An arginine on one of the target's helices is the hub of this site, with aromatic, aliphatic and charged side chains of an antibody Fv gathered around it. The target is an HTH arsR-type domain-containing protein from Bacillales. All structures and binding effects described here are computed, not measured.

Target sequence: MMGAGSIIAVSRLVSLTSNRGVAYNQYMNWDNDAIFKALNDSTRRLILDELSERNEQTLYELTVRLITKHNLSITRQAIAKHISALEDAGLVKSEKKGKYRVIIFNNEPLKNLLKGWVE

Starting Fv: VH: QVQLQQSGPRLVRPSQTLSLTCAISGDSVSKSGLAWSWIRQSPSRGLEWLGRTFYRDLWYDDYAVSVKSRITVNPDTSRNQFTLQLNSVTPEDTALYYCARSEDTEDFGFTSFQYWGQGTLVTVSS VL: QSALTQPASVSGSPGQSITISCTGTSSNIGYYDYVSWYQQHPDKAPKVLLYEDDKRASGVSSRFSGSKSGNTASLTISGLQAEDQADYHCSSPTRDLIWVFGGGTKLTVL

Here is the predicted structure of the unmutated complex.
């Protein structure tokens, strides 16, 4: 699937310990190393691609699409672990929508990460 | 109305496979939005969820980490039942085993074990 | 080593109220809104009392109520009766799609 727009590299630390020494930014609370670690997995990148195409999916919907549309041989529990890793890095969030929980791509950490490089 | 009736051996030797069956009446094992679990209870561990099987366009299985390498939960749609197979048992697998029905938390909102089988005390001993 | 922590025992007198706590983590009780509570009398299968943190199962007395704050869920039984003497278990799903239970609480009605 799409690797276009993948994060190339991040040398910026969003905290005051940043290599660039930049001032506080409210979007810089996320750990840049954690973001790169979360993105360093092809399945997790595919999950973000899928959520970019169709946001607000349940774990069930995402699992079916990864297995059938993307031909992955993967269990629900493996996908749940990937979602947890992405959520811990701030790249996805989980919200209750009625009686279901939906998974939402949060691109704000990426926008902030790339601010000085792609704009 | 919904009833879960368990059957299977009560004594299993170490290193062998523990096999239990849960027959369902008043529901279908393939009904979308329901999940079919095995739970065991012992004095030292309390209640312990082992795994589940359920159908939603595809069949899915979820297993507890502690038994993941040894467990299989199989649906049988023709007999409207599901089974537990636990390989390579040790005396620490001695417990009261229950089957139970729940709803899928991810798609349908509820997650509780509303219906339970009667329980089967399985002893693992030489 | 239960994943959810409950007191081993609680006691109360008829007519009083008691509360049983169930403490987990941000990966189970703090992540989902699906705490369930079960009553178990000797030699019987557990019976669901509450689900979704605070909703009563069909046929369950309004004397049973539930609440949750952060990583701790609570079961409150008001107007204690002799038949409430039983074991009480909490459960929650986790982010990893497994179910975990508390160690159980023995309620004694004195």
């Amino acid at each position: 699937m799409m690797g276009a727009g993948s994060i190339i590299a991040v040398s910026r630390l969003v905290s005051l310990t940043s290599n660039r020494g930049v001032a506080y930014n409210q979007y810089m609370n996320w750990d840049n190393d954690a973001i790169f670690k979360a993105l360093n997995d092809s399945t997790r990148r595919l999950i973000l691609d899928e959520l970019s195409e169709r946001n607000e999916q349940t774990l069930y919907e995402l699992t079916v699409r990864l297995i059938t549309k993307h031909n992955l041989s993967i269990t629900r529990q493996a996908i749940a672990k990937h979602i947890s890793a992405l959520e811990d890095a701030g790249l996805v969030k989980s919200e209750k929508k009625g009686k279901y929980r939906v998974i939402i791509f949060n691109n704000e950490p990426l926008k902030n990460l790339l601010k000085g490089w792609v704009e | 109305q919904v009833q879960l009736q368990q059957s299977g051996p009560r004594l299993v030797r170490p290193s062998q496979t523990l096999s239990l069956t849960c027959a369902i009446s008043g529901d279908s094992v393939s009904k979308s939005g329901l999940a079919w679990s095995w739970i065991r209870q012992s004095p030292s561990r309390g209640l312990e969820w082992l795994g589940r099987t359920f159908y939603r366009d595809l069949w899915y299985d979820d297993y507890a980490v502690s038994v993941k390498s040894r467990i299989t939960v199989n649906p049988d749609t023709s007999r409207n039942q599901f089974t537990l197979q636990l390989n390579s048992v040790t005396p620490e697998d001695t417990a009261l085993y229950y089957c139970a029905r729940s709803e899928d938390t991810e798609d349908f909102g509820f997650t509780s074990f509303q219906y339970w089988g009667q329980g089967t005390l399985v002893t693992v001993s030489s | 080593q239960s994943a959810l922590t409950q007191p081993a025992s609680v006691s109360g007198s008829p007519g009083q109220s008691i509360t049983i706590s169930c403490t987990g983590t941000s990966s189970n009780i703090g992540y989902y809104d699906y705490v369930s509570w079960y009553q178990q009398h000797p030699d019987k299968a557990p019976k669901v009392l509450l689900y979704e943190d605070d909703k009563r199962a069909s046929g369950v007395s309004s004397r049973f109520s539930g609440s949750k704050s952060g990583n701790t869920a609570s079961l409150t039984i008001s107007g204690l009766q002799a038949e409430d003497q039983a074991d009480y278990h909490c459960s929650s799903p986790t982010r990893d799609l497994i179910w975990v239970f508390g160690g159980g609480t023995k309620l004694t009605v004195l």

Numbering runs sequentially along each chain rather than by an antibody scheme. Binder residues carry VH or VL, and residues without either label belong to the target. Each mutant is compared with the parent sequence, the best design so far.

At the start, that central arginine, R76, touches VH F54, VH Y60 and VL L97 and forms a salt bridge with VH D62. CDR-H2 also holds target Y60, VL R95 pairs with the helical residues E87 and D88, and CDR-L1 reaches the strand residues K96 and R101.

Problem: Does VH F108S/VL Y31F confer improved recognition of the target?

Solution: No, predicted recognition worsens, and the mutant cannot be placed reliably on the target. VH F108 only grazes K99 and Y100 in the parent, whereas VL Y31 hydrogen-bonds to E87. Phenylalanine lacks the hydroxyl for that bond, a plausible cost, although the serine may also contribute.

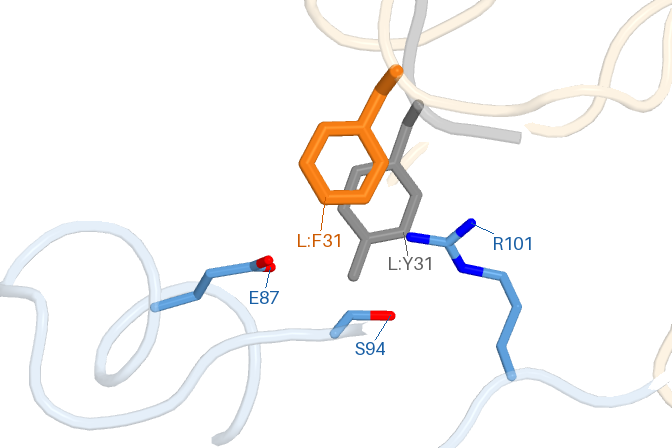
VL Y31F is overlaid on the parent's pose, with the old side chain gray, the new one orange, and target E87, S94 and R101 blue. The close-ups each come from a single predicted structure, whose polar contacts are dashed; the text goes by what most predictions agree on, which may be fewer bonds.

Problem: What is the expected binding outcome of VH D104Y/VL D96S?

Solution: Probably much diminished binding, with no dependable bound model. VH D104 has no stable target contact, and VL D96 only brushes Q77 and K81. Both mutations remove negative charge from a binder facing several basic residues, which may matter, but such light contacts do not explain so large a drop.

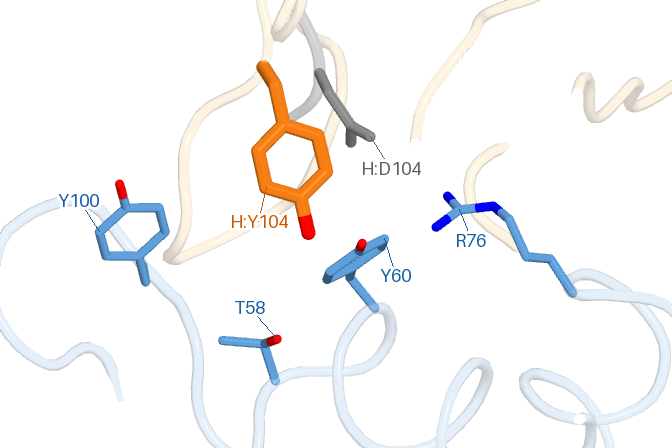
VH D104Y is overlaid on the parent's pose near target T58, Y60, R76 and Y100.

Problem: Is it correct to say that VH R56I/VL Y34W outperforms the parent sequence?

Solution: No, it is predicted to underperform by far, and its position on the target is uncertain. In the parent, VH R56 lies against target Y60 and hydrogen-bonds to it through the backbone, while VL Y34 bonds to the backbone of K99. Branched isoleucine and bulky tryptophan may fit these places poorly, but their effects cannot be separated.

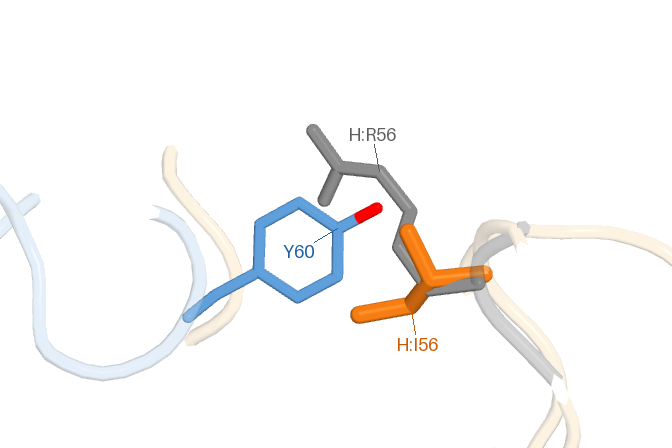
VH R56I is overlaid on the parent's pose beside target Y60.

Problem: Does VL I98E favour binding or disfavour it?

Solution: The prediction favours it, and VL I98E enters the parent sequence. This CDR-L3 position only skims Q77 as either residue. The gains appear elsewhere: VL D96 forms a salt bridge with K81, and VH D107 rests against R101 and bonds to its backbone. The benefit therefore seems indirect, perhaps through loop positioning or attraction to the basic surface.

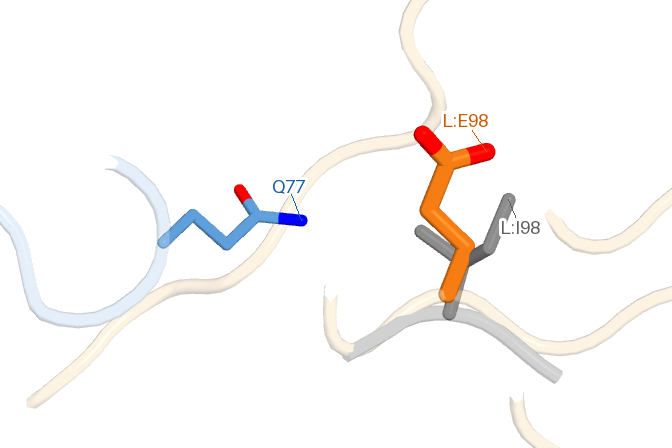
VL I98E is shown beside target Q77.

Problem: Does VH Y60F/VL E98Y impair binding to the target?

Solution: Yes, modelled binding is impaired. VH F60 keeps the tyrosine's packing against target Y60, T63 and R76, and VL Y98 still only skims Q77. However, VL D96 loses its backbone hydrogen bond to Q77 and its salt bridge with K81. Suspicion falls on removing the nearby glutamate, whose arrival brings that bridge in the previous mutant.

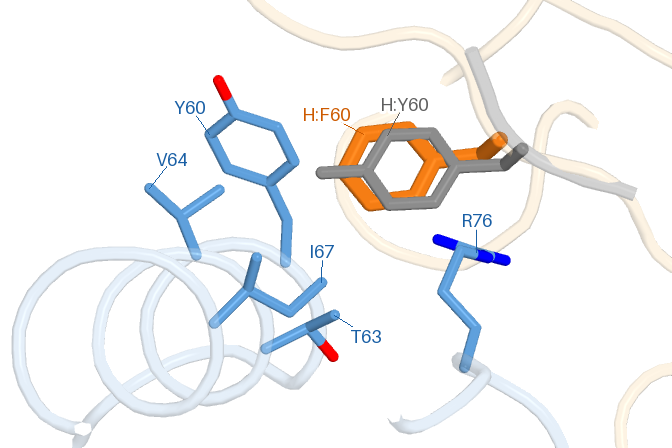
VH Y60F is shown with target Y60, T63, V64, I67 and R76.

Problem: Pick the word for the binding of VH R56N/VL L97A: stronger or weaker?

Solution: Far weaker, by prediction, with no convincing bound arrangement. VL L97 of CDR-L3 nestles among L59, R76, Q77 and A80, a space alanine is probably too small to fill. The mutant also replaces the arginine lying against target Y60, so either mutation could be responsible.

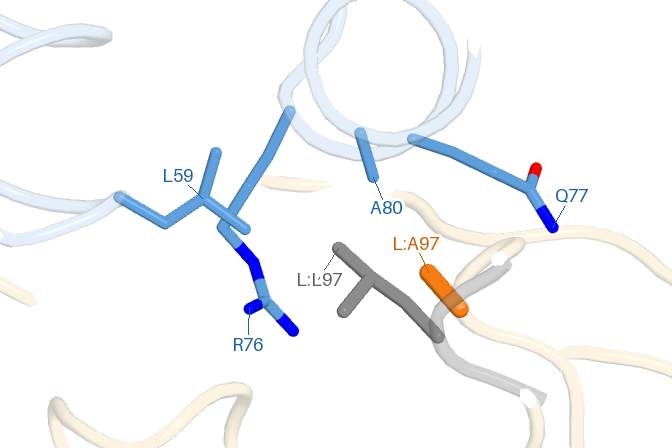
VL L97A is shown among target L59, R76, Q77 and A80.

Problem: Does VH Y60F/D104E confer improved recognition of the target?

Solution: Yes, predicted recognition improves, and both mutations are carried forward. The VH 60 ring goes from touching target Y60, T63 and R76 to touching R76 alone, and neither acid at VH 104 has a lasting contact, so the contacts do not explain the gain. VH Y60F occurs in both a loss and a gain, suggesting that its partner mutation matters.

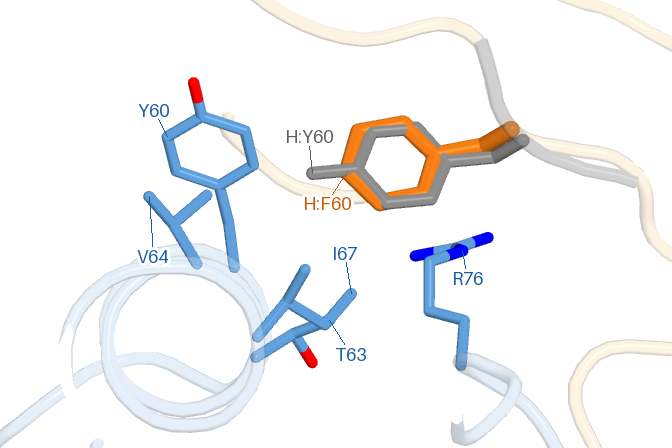
VH Y60F is drawn alongside target Y60, T63, V64, I67 and R76.

Problem: What is the expected binding outcome of VL Y31L/Y34V?

Solution: Binding is expected to fall sharply. VL Y31 hydrogen-bonds to E87 and S94 and holds R101 by packing and a backbone bond, whereas leucine merely grazes R20. Valine gives up the light touch of VL Y34 on K99, and the salt bridge from VL D33 to K96 also disappears. Smaller aliphatic residues seem unable to keep CDR-L1 seated on this polar surface.

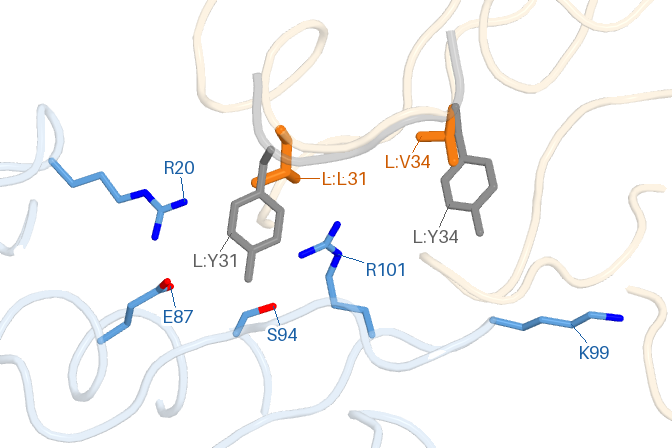
VL Y31L/Y34V is shown with target R20, E87, S94, K99 and R101.

Problem: Is it correct to say that VH R56Q/VL R95E outperforms the parent sequence?

Solution: No, its computed performance is far poorer, and no trustworthy complex emerges. VL R95 lies against S84 and forms salt bridges with E87 and D88, so glutamate would probably turn attraction into repulsion. Replacing VH R56 beside target Y60 may add to the loss.

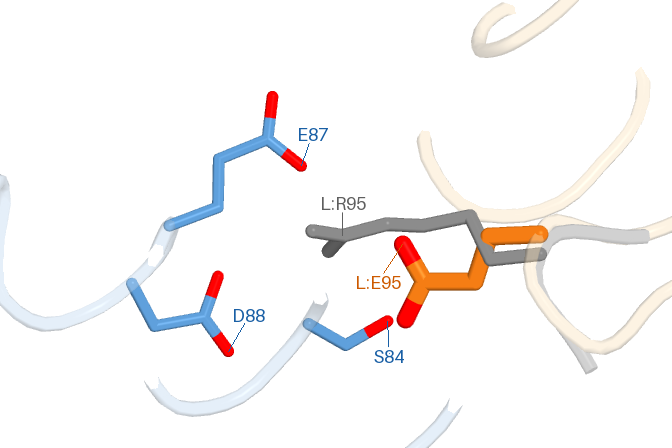
VL R95E is overlaid on the parent's pose near target S84, E87 and D88.

Problem: Does VH F54Y/R56N favour binding or disfavour it?

Solution: It strongly disfavours predicted binding. With a hydroxyl added, the VH 54 ring retains only a glancing contact with R76. VH N56 still touches target Y60 but lacks the backbone hydrogen bond. Elsewhere, VL D96 loses its bridge to K81, and VH K68 approaches that same positive charge. New bonds from VH E104 to R76 and from VL R95 to S84 evidently do not compensate.

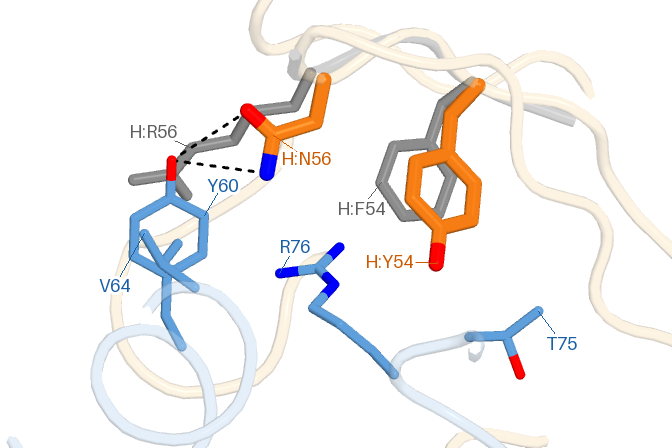
VH F54Y/R56N is shown with target Y60, V64, T75 and R76, the parent overlaid on the mutant's pose.

Problem: Does VH T105L/F108L impair binding to the target?

Solution: No, modelled binding is about the same, and the parent sequence is retained. VH L105 gains a faint contact with K99, and VH 108 shifts its packing from L59 to R101. VH E106 gains a backbone bond with K99 and takes over the K96 salt bridge from VL D33, while VL Y31 loses its bonds to S94 and R101. Gains in CDR-H3 appear to offset losses in CDR-L1.

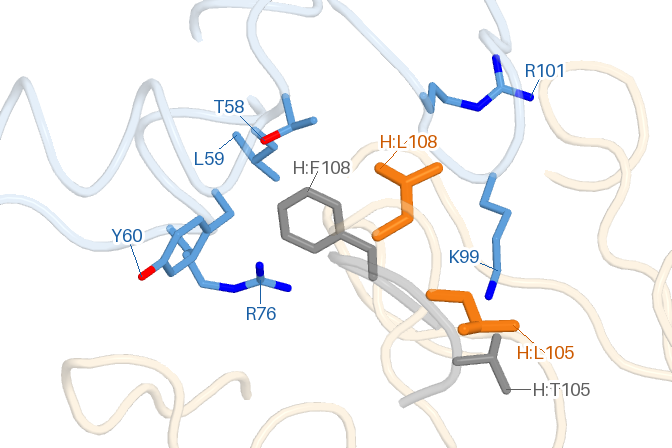
VH T105L/F108L is shown with target T58, L59, Y60, R76, K99 and R101.

Problem: Pick the word for the binding of VH F108V/VL R95N: stronger or weaker?

Solution: Much weaker, as computed. VL N95 hardly reaches A80 and S84 and cannot form the arginine's salt bridges with E87 and D88. VL Y31 loses its bond to E87 too, and VH V108 trades the ring's packing against L59 for a slight touch on R76. Both mutants that replace VL R95 fare very poorly, which suggests a need for its charge, although neither isolates it.

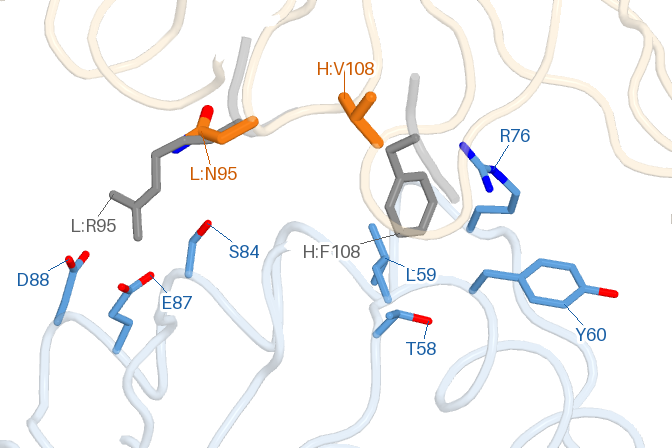
VH F108V/VL R95N is shown with target L59, R76, S84, E87 and D88.

Problem: Does VH R56N/VL L97Y confer improved recognition of the target?

Solution: No, predicted recognition worsens greatly. VL Y97 touches the same residues as leucine, and VH N56 stays against target Y60 without the backbone bond. Despite some new contacts, including VH L58 against I67, the light chain loses its links from VL Y31 to E87, VL R95 to D88 and VL D96 to K81. The larger ring may displace those loops, but VH R56N could also be the cause.

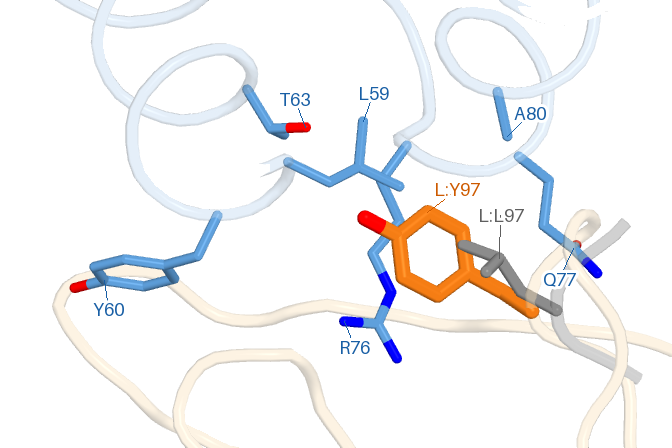
VL L97Y is shown among target L59, Y60, T63, R76, Q77 and A80.

Problem: What is the expected binding outcome of VH R56Y?

Solution: Diminished binding is expected. Tyrosine preserves both the packing and the backbone bond to target Y60, so local contacts do not explain the decline. VH D57 gains packing against target Y60 and VH E104 bridges to R76, while VL D96 again loses K81. This single mutation shows that the prediction prefers arginine to tyrosine here, perhaps for its effect on the overall fit.

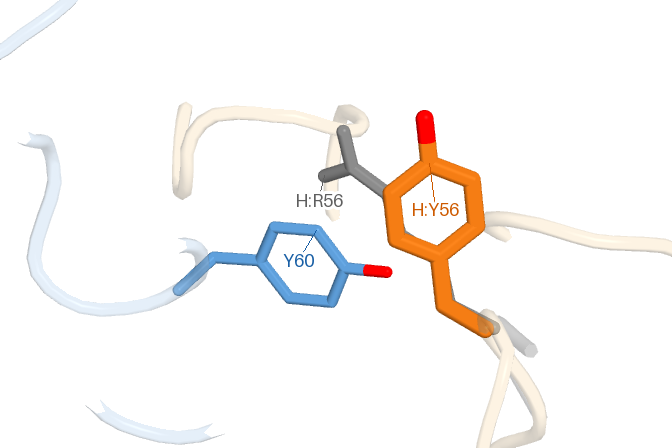
VH R56Y is shown beside target Y60.

Problem: Is it correct to say that VH F110N/VL W99D outperforms the parent sequence?

Solution: Yes, it is predicted to outperform it, and both mutations are kept. VH F110 only grazes R76, and VL W99 and both replacements have no stable target contact. Elsewhere, VH L58 settles against I67 and T68 and VH D62 against R76, while VH R56 loses its backbone bond to target Y60 and VL L97 leaves L59. Smaller polar residues may let the Fv reseat itself, and that backbone bond appears dispensable.

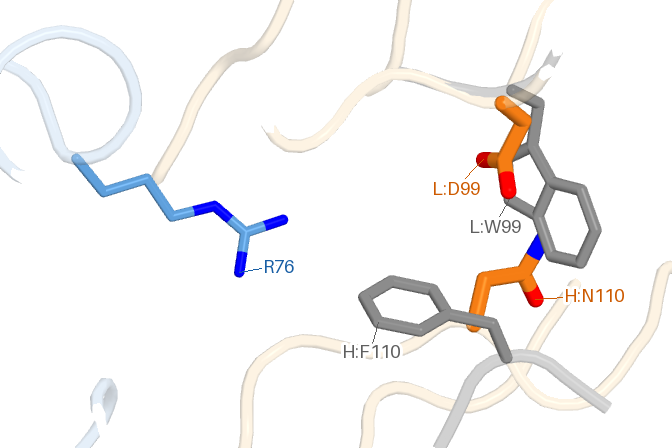
VH F110N/VL W99D is shown with target R76.

Problem: Does VH D107W/VL Y31S favour binding or disfavour it?

Solution: It disfavours modelled binding. VH D107 lies against Y100 and R101 and bonds to the R101 backbone, whereas tryptophan turns to L59, Y60 and R76. VH E106 loses its backbone bonds to target T58 and Y60, and VH T105 leaves Y100. VL S31 keeps only a trace of the tyrosine's hold on R101 and no bond to S94. The new packing seems a poor exchange for these hydrogen bonds.

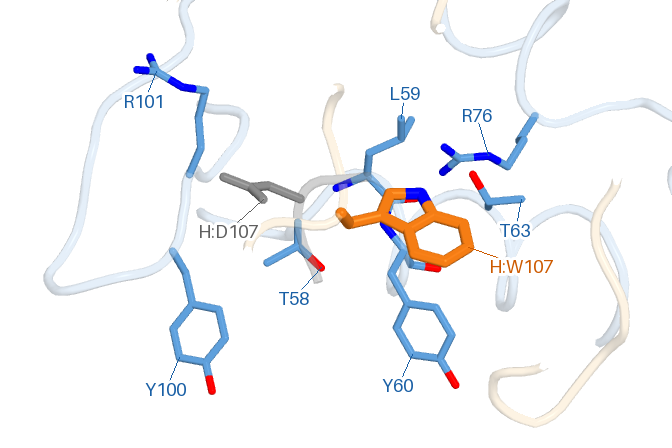
VH D107W is shown with target T58, L59, Y60, T63, R76, Y100 and R101.

The best design overall combines VH Y60F/D104E/F110N with VL I98E/W99D. It is predicted to bind far better than the starting Fv, and its interface is modelled with confidence.

Final Fv: VH: QVQLQQSGPRLVRPSQTLSLTCAISGDSVSKSGLAWSWIRQSPSRGLEWLGRTFYRDLWFDDYAVSVKSRITVNPDTSRNQFTLQLNSVTPEDTALYYCARSEETEDFGNTSFQYWGQGTLVTVSS VL: QSALTQPASVSGSPGQSITISCTGTSSNIGYYDYVSWYQQHPDKAPKVLLYEDDKRASGVSSRFSGSKSGNTASLTISGLQAEDQADYHCSSPTRDLEDVFGGGTKLTVL

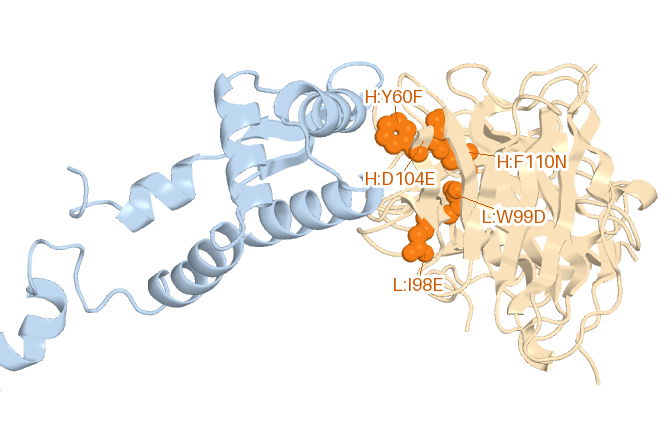
The whole final complex is shown with the target pale blue, the binder pale orange and the side chains that differ from the start as orange spheres.

For this target, the predictions favour surrounding R76 with both nonpolar and acidic side chains. VH F54, VH F60, VH F108 and VL L97 pack against it, while VH D62 and, in the final model, VH E104 supply salt bridges. Target Y60 is best served by arginine at VH 56, supported by hydrogen bonds from VH D57 and the VH E106 backbone, with hydrophobic VH L58 covering I67 and T68.

Across the rest of the site they favour matched charges: VL R95 opposite E87 and D88, VL D96 opposite K81, and VL D33 opposite K96. Around R101 they favour the hydrogen-bonding side chains of VL Y31 and VH D107. Every improvement includes an acidic or small polar residue placed where there is little direct contact, at VL 98, VL 99, VH 104 or VH 110.

The predictions argue against replacing VH R56 or VL R95, shrinking or enlarging VL L97, stripping the CDR-L1 tyrosines, and exchanging CDR3 acids for aromatics. Apart from VH R56Y, these warnings rest on paired mutations, so they apply more firmly to the pairs than to any one residue.